# Fitting a helical minibinder to a DUF2513 domain

How does a small helical protein grip a surface where leucines, which favor burial, lie among charged and polar groups that need water or a partner? This site on a bacterial DUF2513 domain-containing protein poses that problem, with leucines on its strands and tyrosines and acids on the neighboring loops.

Target: MKRDMELIRSILKEIEACNDHYGLERAPQIEGHTEGEIAYHMKLLLEAGLIKALVNDYEEVPEFLSINLTWTGQDFLSAAKDESIWQKAKESVLKPGAAFTFDLLVAYLKAKVAEKLGIELP

Starting binder: MSLEEAAQEHYDFFKEQFPDLEEELDEYRRSLNEAISKGASYKDLVAIYKGHLAKNKAIAAAKANQ

The predicted pose of the binder on its target:
Amino acid sequence: MKRDMELIRSILKEIEACNDHYGLERAPQIEGHTEGEIAYHMKLLLEAGLIKALVNDYEEVPEFLSINLTWTGQDFLSAAKDESIWQKAKESVLKPGAAFTFDLLVAYLKAKVAEKLGIELP
Amino acid sequence: MSLEEAAQEHYDFFKEQFPDLEEELDEYRRSLNEAISKGASYKDLVAIYKGHLAKNKAIAAAKANQ
């Protein structure tokens, strides 16, 4: 199944929009994407440490419960909302011949968030 | 993952959300242990989680309004 960076950003935005601090009750529905595609990306986000959720993976489609952003997920999304940073990250990660790893993307965006915060100290 | 290990994972995750509701946490643990002793499925554990989650959210909301 192909990794979709815009879907990743959309999923994180939907989780952030949840006003229940106990978390989103189920994986978000996102127009243009199947439940299987969303579940695959939810597993990637959980493995990358961007979200926290109770996962029940004993059925045909995994069930995600009590879904929240982690600190890393919030930092990632903050950087991902900057369209310039996001487009540069996508070009670096999605280029032919470059190994696409979610860990590298996370590290890149975390570094950009830290750089931005350090630059904005007064 | 065994049923017992899954139940422990569910309990640990649940406890982080309601650390102050000690009696309700004990009730949840008892419900999990009882279900396992009766041959529960993994799907039964999810149903138990959802039921206790909804109840404890309502209890926490009621206490916040007092």

All structures and binding outcomes here come from computation, not experiment. Each candidate carries mutations in the template, the best binder so far.

## The acidic loop and target Tyr58

Q: Binder Phe13, in helix 1, rests on target Lys52, Ala53, Leu54 and Ser66. Binder Lys57, in helix 3, pairs with target Asp20 and Glu25 and touches Tyr22. Does p.Phe13Pro/p.Lys57Tyr give the target a stronger partner?

A: No, a far weaker one is predicted, with no reliable bound arrangement. Proline may distort the helix and tyrosine cannot form salt bridges, but their effects cannot be separated.

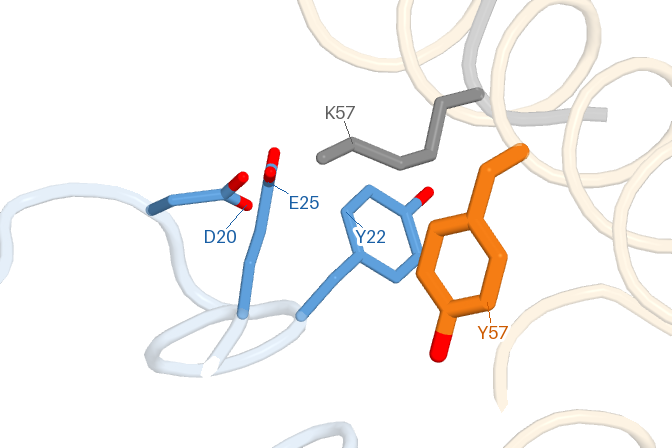
Binder p.Lys57Tyr, overlaid on the earlier pose near target Asp20, Tyr22 and Glu25, with the old side chain gray, the new orange and the target blue. Each close-up shows one of several predicted models, with close polar atoms joined by dashes; the text follows the consensus of the predictions, so the two can differ.

Q: Binder Tyr42, in helix 3, lies against target Tyr58. Is p.Tyr42His a tighter or a looser binder?

A: Tighter, as modelled, and it becomes the template. Histidine keeps that contact, while binder Glu9 reaches target Leu54 and binder Val46 reaches target Leu65. The smaller ring may let the helices settle closer.

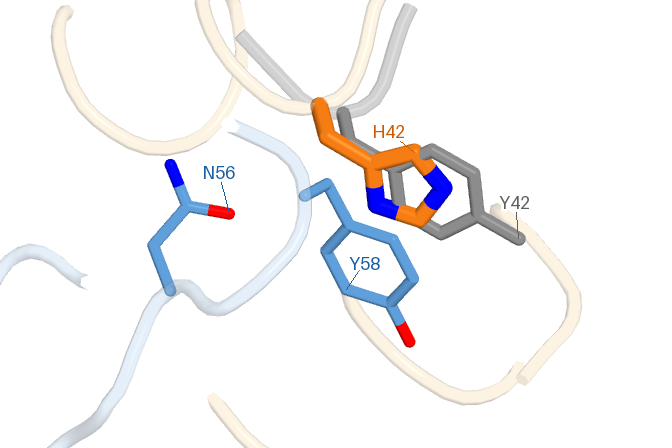
Binder p.Tyr42His beside target Asn56 and Tyr58.

## Along helix 1

Q: Binder Gln17 touches target Tyr22. Does p.Gln17His make the association less stable?

A: No, computed stability is about the same, and the template stays. Histidine adds hydrogen bonds with target His21, but helix 1 loses contacts at target Lys52, Ala53 and Leu54, perhaps an even trade.

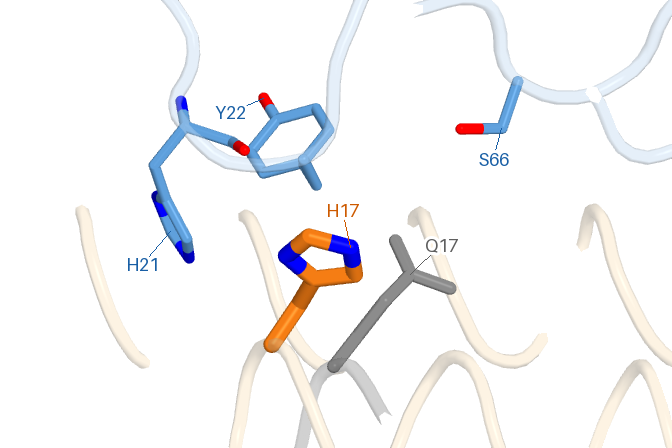
Binder p.Gln17His beside target His21, Tyr22 and Ser66.

Q: Binder Phe13 covers target Lys52 through Leu54, plus Ser66. Does p.Phe13His strengthen or weaken the complex?

A: It greatly weakens the predicted complex. Histidine keeps target Leu54 and hydrogen-bonds to Ser66 but leaves Lys52 and Ala53. A polar bond apparently cannot replace broad nonpolar coverage.

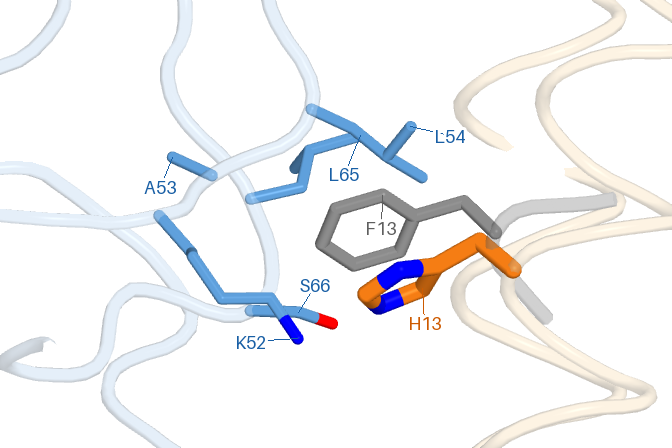
Binder p.Phe13His beside target Lys52, Leu54 and Ser66.

Q: Binder Glu9 and Phe13 both touch target Leu54. Does p.Glu9Asn/p.Phe13Ala make a stronger partner?

A: No, a much weaker one is expected. Asparagine only grazes target Leu54, and alanine reaches nothing else. Losing the ring plausibly hurts, though neither mutation is tried alone.

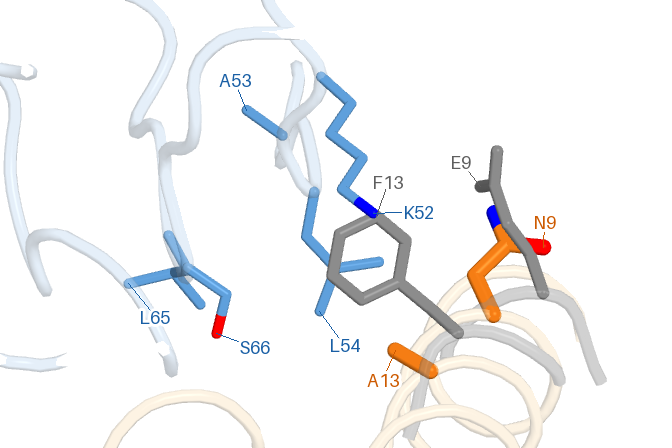
Binder p.Glu9Asn/p.Phe13Ala beside target Lys52, Ala53 and Leu54.

## Around target Leu65 and Ser66

Q: Binder Lys50, in helix 3, forms a salt bridge with target Glu63. Does p.Lys50Arg bind more tightly or more loosely than the template?

A: More tightly, by prediction, so it is carried forward. Arginine keeps the bridge, hydrogen-bonds to the backbone of target Glu25, and lies against Leu65 and Arg26. Its broad guanidinium group offers several donors, which may outweigh the like charge of Arg26.

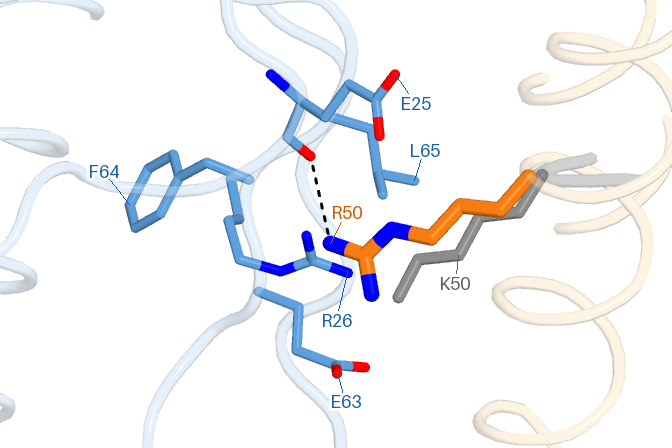
Binder p.Lys50Arg beside target Glu25, Arg26 and Glu63.

Q: Binder Gln17 now hydrogen-bonds to target Ser66 besides touching Tyr22. Does p.Gln17His destabilize the association in this setting?

A: Yes, modelled stability falls sharply. Histidine retains only target Tyr22, and helix 1 again loses strand contacts. This time a bond to Ser66 is lost and none to His21 is gained, which may explain why a once neutral mutation becomes costly.

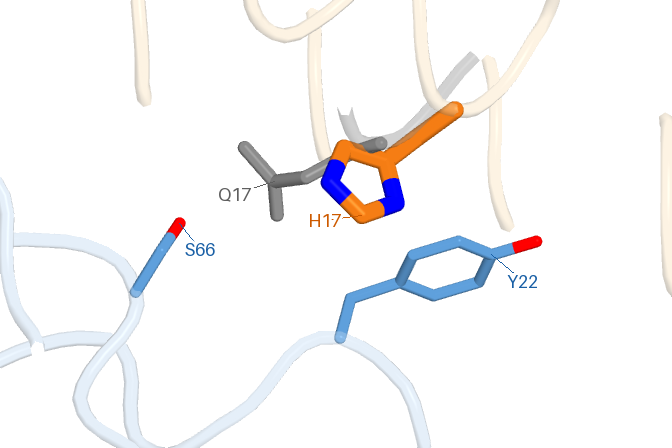
Binder p.Gln17His beside target Tyr22 and Ser66.

Q: Binder Tyr49, in helix 3, sits on target Leu54 and Leu65 and hydrogen-bonds to Ser66. Does p.Tyr49Asn strengthen or weaken the complex?

A: It weakens it severely in the prediction, leaving no dependable pose. Asparagine is probably too short and polar to cover the leucines.

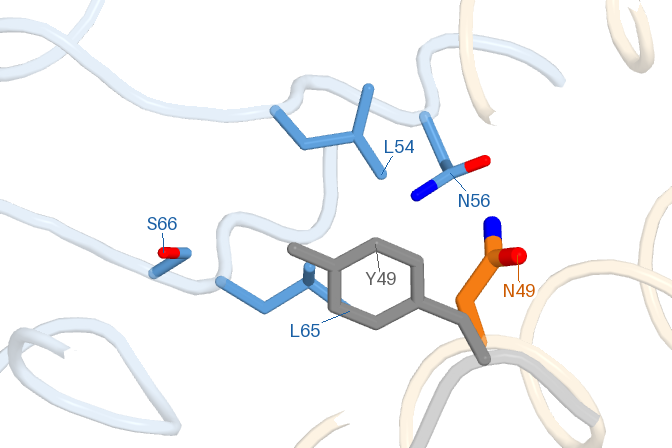
Binder p.Tyr49Asn with target Leu54, Leu65 and Ser66.

## Beside target Tyr22

Q: Binder Gln17 contacts target Tyr22 and Ser66, while binder His52, in helix 3, has no lasting contact. Does p.Gln17His/p.His52Met offer a stronger partner?

A: No, a far weaker one, as computed. His17 touches both target residues without the hydrogen bond, and Met52 stays unengaged. The preceding p.Gln17His result suggests that histidine suffices to explain the loss.

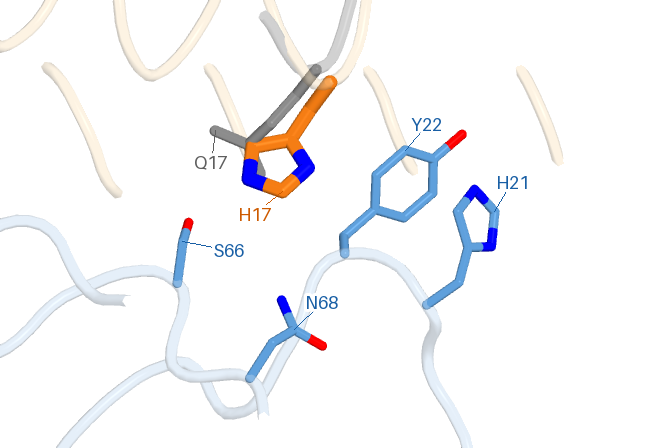
Binder p.Gln17His beside target His21, Tyr22, Ser66 and Asn68.

Q: Binder Phe18, in a loop, leans on target Tyr22, and binder Lys43, in helix 3, on target Glu59. Is p.Phe18Leu/p.Lys43Thr tighter or looser?

A: Much looser, the model predicts. Leucine touches target Tyr22 and Ser66, and threonine hydrogen-bonds to Glu59, but binder Phe13 and Glu16 both let go of target Lys52. Either mutation could be responsible.

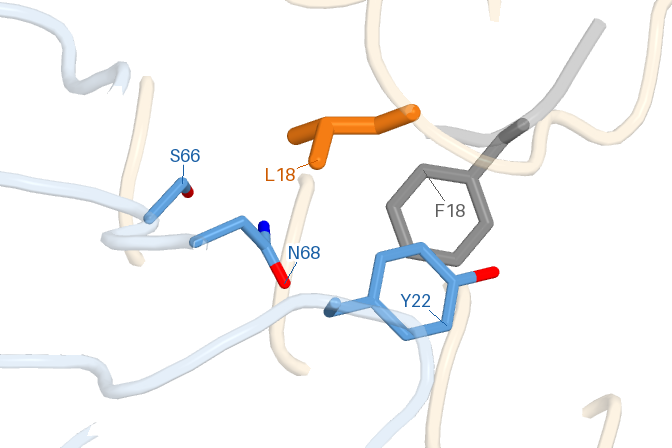
Binder p.Phe18Leu near target Tyr22 and Ser66, with the old binder overlaid on the new pose.

Q: The binder's terminal Met1 makes a backbone hydrogen bond to target Tyr58, and binder Gln17 meets target Tyr22 and Ser66. Does p.Met1Gln/p.Gln17Lys make the association less stable?

A: No, predicted stability rises, and both mutations enter the template. Gln1 adds packing against target Tyr58, while Lys17 hydrogen-bonds to the backbone of Tyr22. Binder Lys43 now pairs with target Glu63, and binder Arg50 bonds to the backbone of target Phe64. Neither mutation can be credited alone.

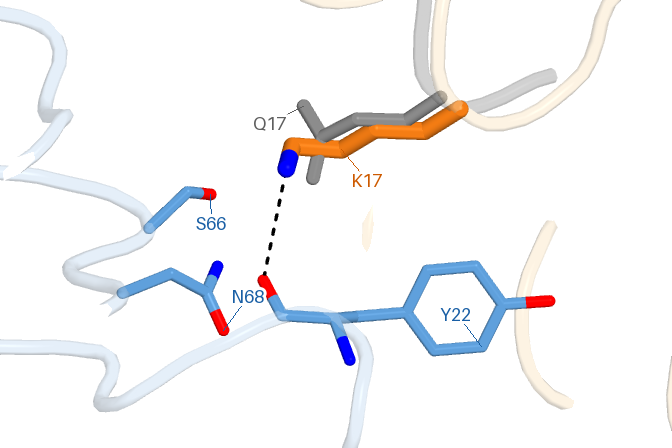
Binder p.Gln17Lys beside target Tyr22, Ser66 and Asn68.

## The strand face and its charged rim

Q: Binder Phe13 spans target Lys52, Ala53 and Leu54. Does p.Phe13Leu strengthen or weaken the complex?

A: It weakens the computed complex greatly. Leucine touches target Leu54 and Ser66 but misses Lys52 and Ala53, as histidine and alanine do. Hydrophobicity seems insufficient without the phenyl ring's reach.

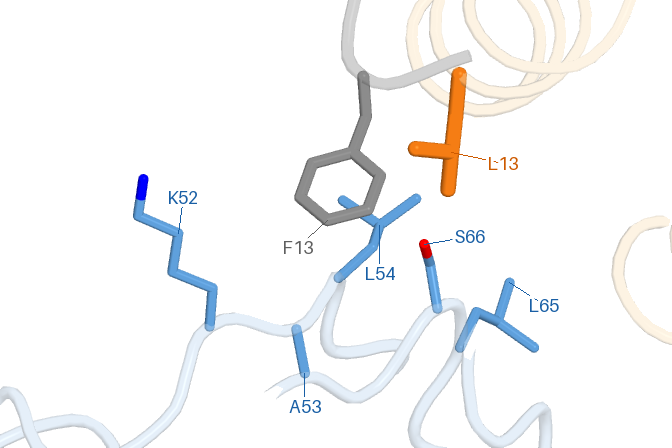
Binder p.Phe13Leu beside target Lys52, Ala53 and Leu54.

Q: Binder Arg50 bonds to the target backbone at Glu25 and Phe64 and touches Arg26 and Leu65. Would p.Arg50Trp give the target a stronger partner?

A: No, the prediction is a far weaker one. Tryptophan contacts target Glu25, Arg26 and Leu65 but makes neither backbone bond, suggesting that bulk cannot replace well-placed donors.

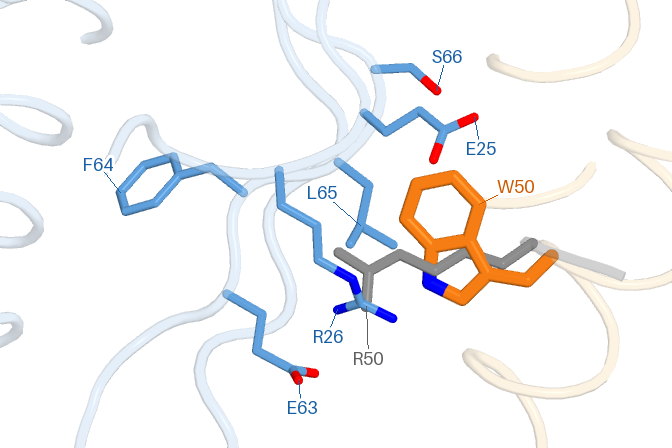
Binder p.Arg50Trp beside target Glu25, Arg26 and Phe64.

Q: Binder Lys43 touches target Glu59 and pairs with Glu63. Relative to the template, is p.Lys43Tyr tighter or looser?

A: Looser, as modelled. Tyrosine keeps the Glu59 contact but forfeits the salt bridge, so positive charge probably matters between these acids.

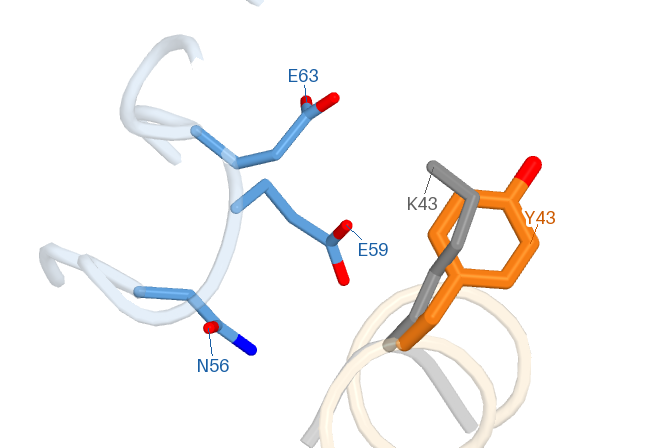
Binder p.Lys43Tyr beside target Glu59 and Glu63.

Q: Binder Tyr49 covers target Leu54 and Leu65 and bonds to Ser66. Does p.Tyr49Trp make the association less stable?

A: Yes, much less stable in the model. Tryptophan touches all of these and target Glu25, but loses the hydrogen bond. Taken with asparagine, this suggests a need for both tyrosine's size and its hydroxyl.

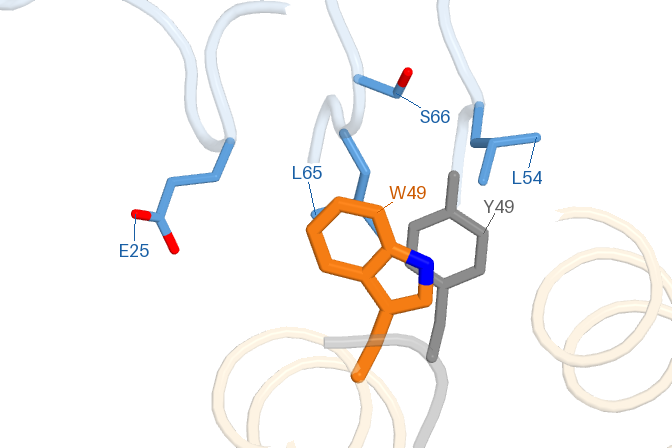
Binder p.Tyr49Trp beside target Glu25, Leu54, Leu65 and Ser66.

Q: Binder Lys43 pairs with target Glu63, and binder Arg50 holds the target backbone at Glu25 and Phe64. Does p.Lys43Arg/p.Arg50His strengthen or weaken the complex?

A: A large weakening is predicted. Arg43 pairs with target Glu59 instead, and His50 touches Glu25 and Leu65 without the backbone bonds. That echoes tryptophan at position 50, although both mutations may contribute.

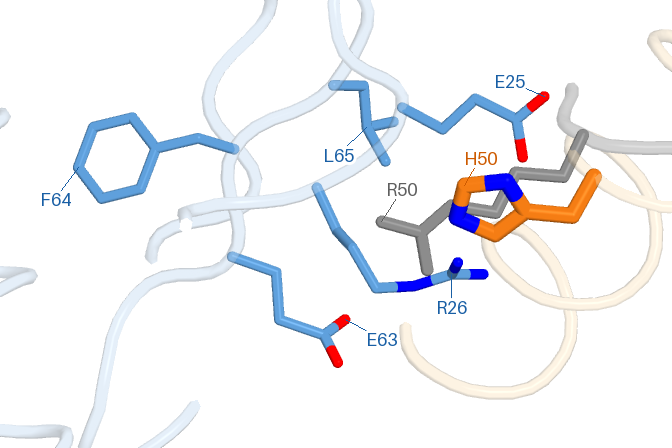
Binder p.Arg50His beside target Glu25, Phe64 and Leu65.

Q: Binder Lys17 bonds to the backbone of target Tyr22, and binder Val46, in helix 3, nestles against target Asn56 and Leu65. Does p.Lys17Ile/p.Val46Thr yield a stronger partner?

A: No, a far weaker one is expected. Isoleucine still touches target Tyr22, but its side chain cannot donate a hydrogen bond. Threonine bonds to target Asn56 and Glu63, while binder Lys43 loses its salt bridge, perhaps through competition. The separate effects remain unresolved.

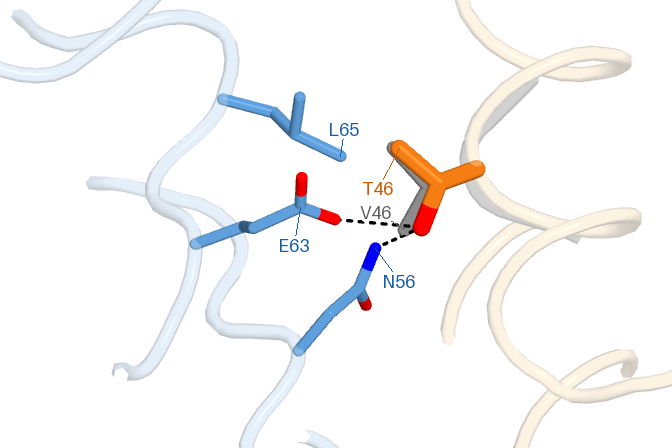
Binder p.Val46Thr beside target Asn56, Glu63 and Leu65.

## The whole interface

The best design carries p.Met1Gln/p.Gln17Lys/p.Tyr42His/p.Lys50Arg. It has a confidently modelled interface and is predicted to bind far better than the starting binder.

Final binder: QSLEEAAQEHYDFFKEKFPDLEEELDEYRRSLNEAISKGASHKDLVAIYRGHLAKNKAIAAAKANQ

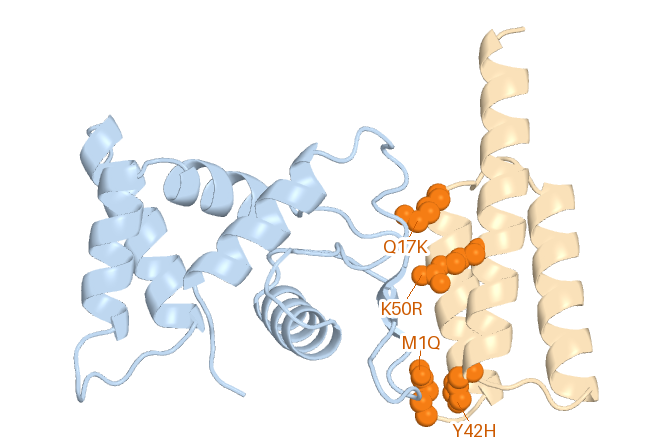
The final complex, with the target pale blue, the binder pale orange and the mutated side chains as orange spheres.

The predictions favor a closely fitted aromatic center: binder Phe13 across target Lys52 to Leu54, and binder Tyr49 over the target leucines, bonded to Ser66. Around it they favor long, positive hydrogen-bond donors, with binder Arg50 reaching the target backbone at Glu25 and Phe64, and binder Lys43 pairing with target Glu63. Beside target Tyr58, histidine is preferred to tyrosine at binder position 42. Binder Gln1, Lys17, Phe18, Val46 and Lys57 also make contacts, though the case for each rests on paired mutations.

The predictions discourage resizing the central aromatics or replacing the positive side chains with rings. They also caution against counting a new hydrogen bond as a gain when it comes at the expense of existing packing or a salt bridge.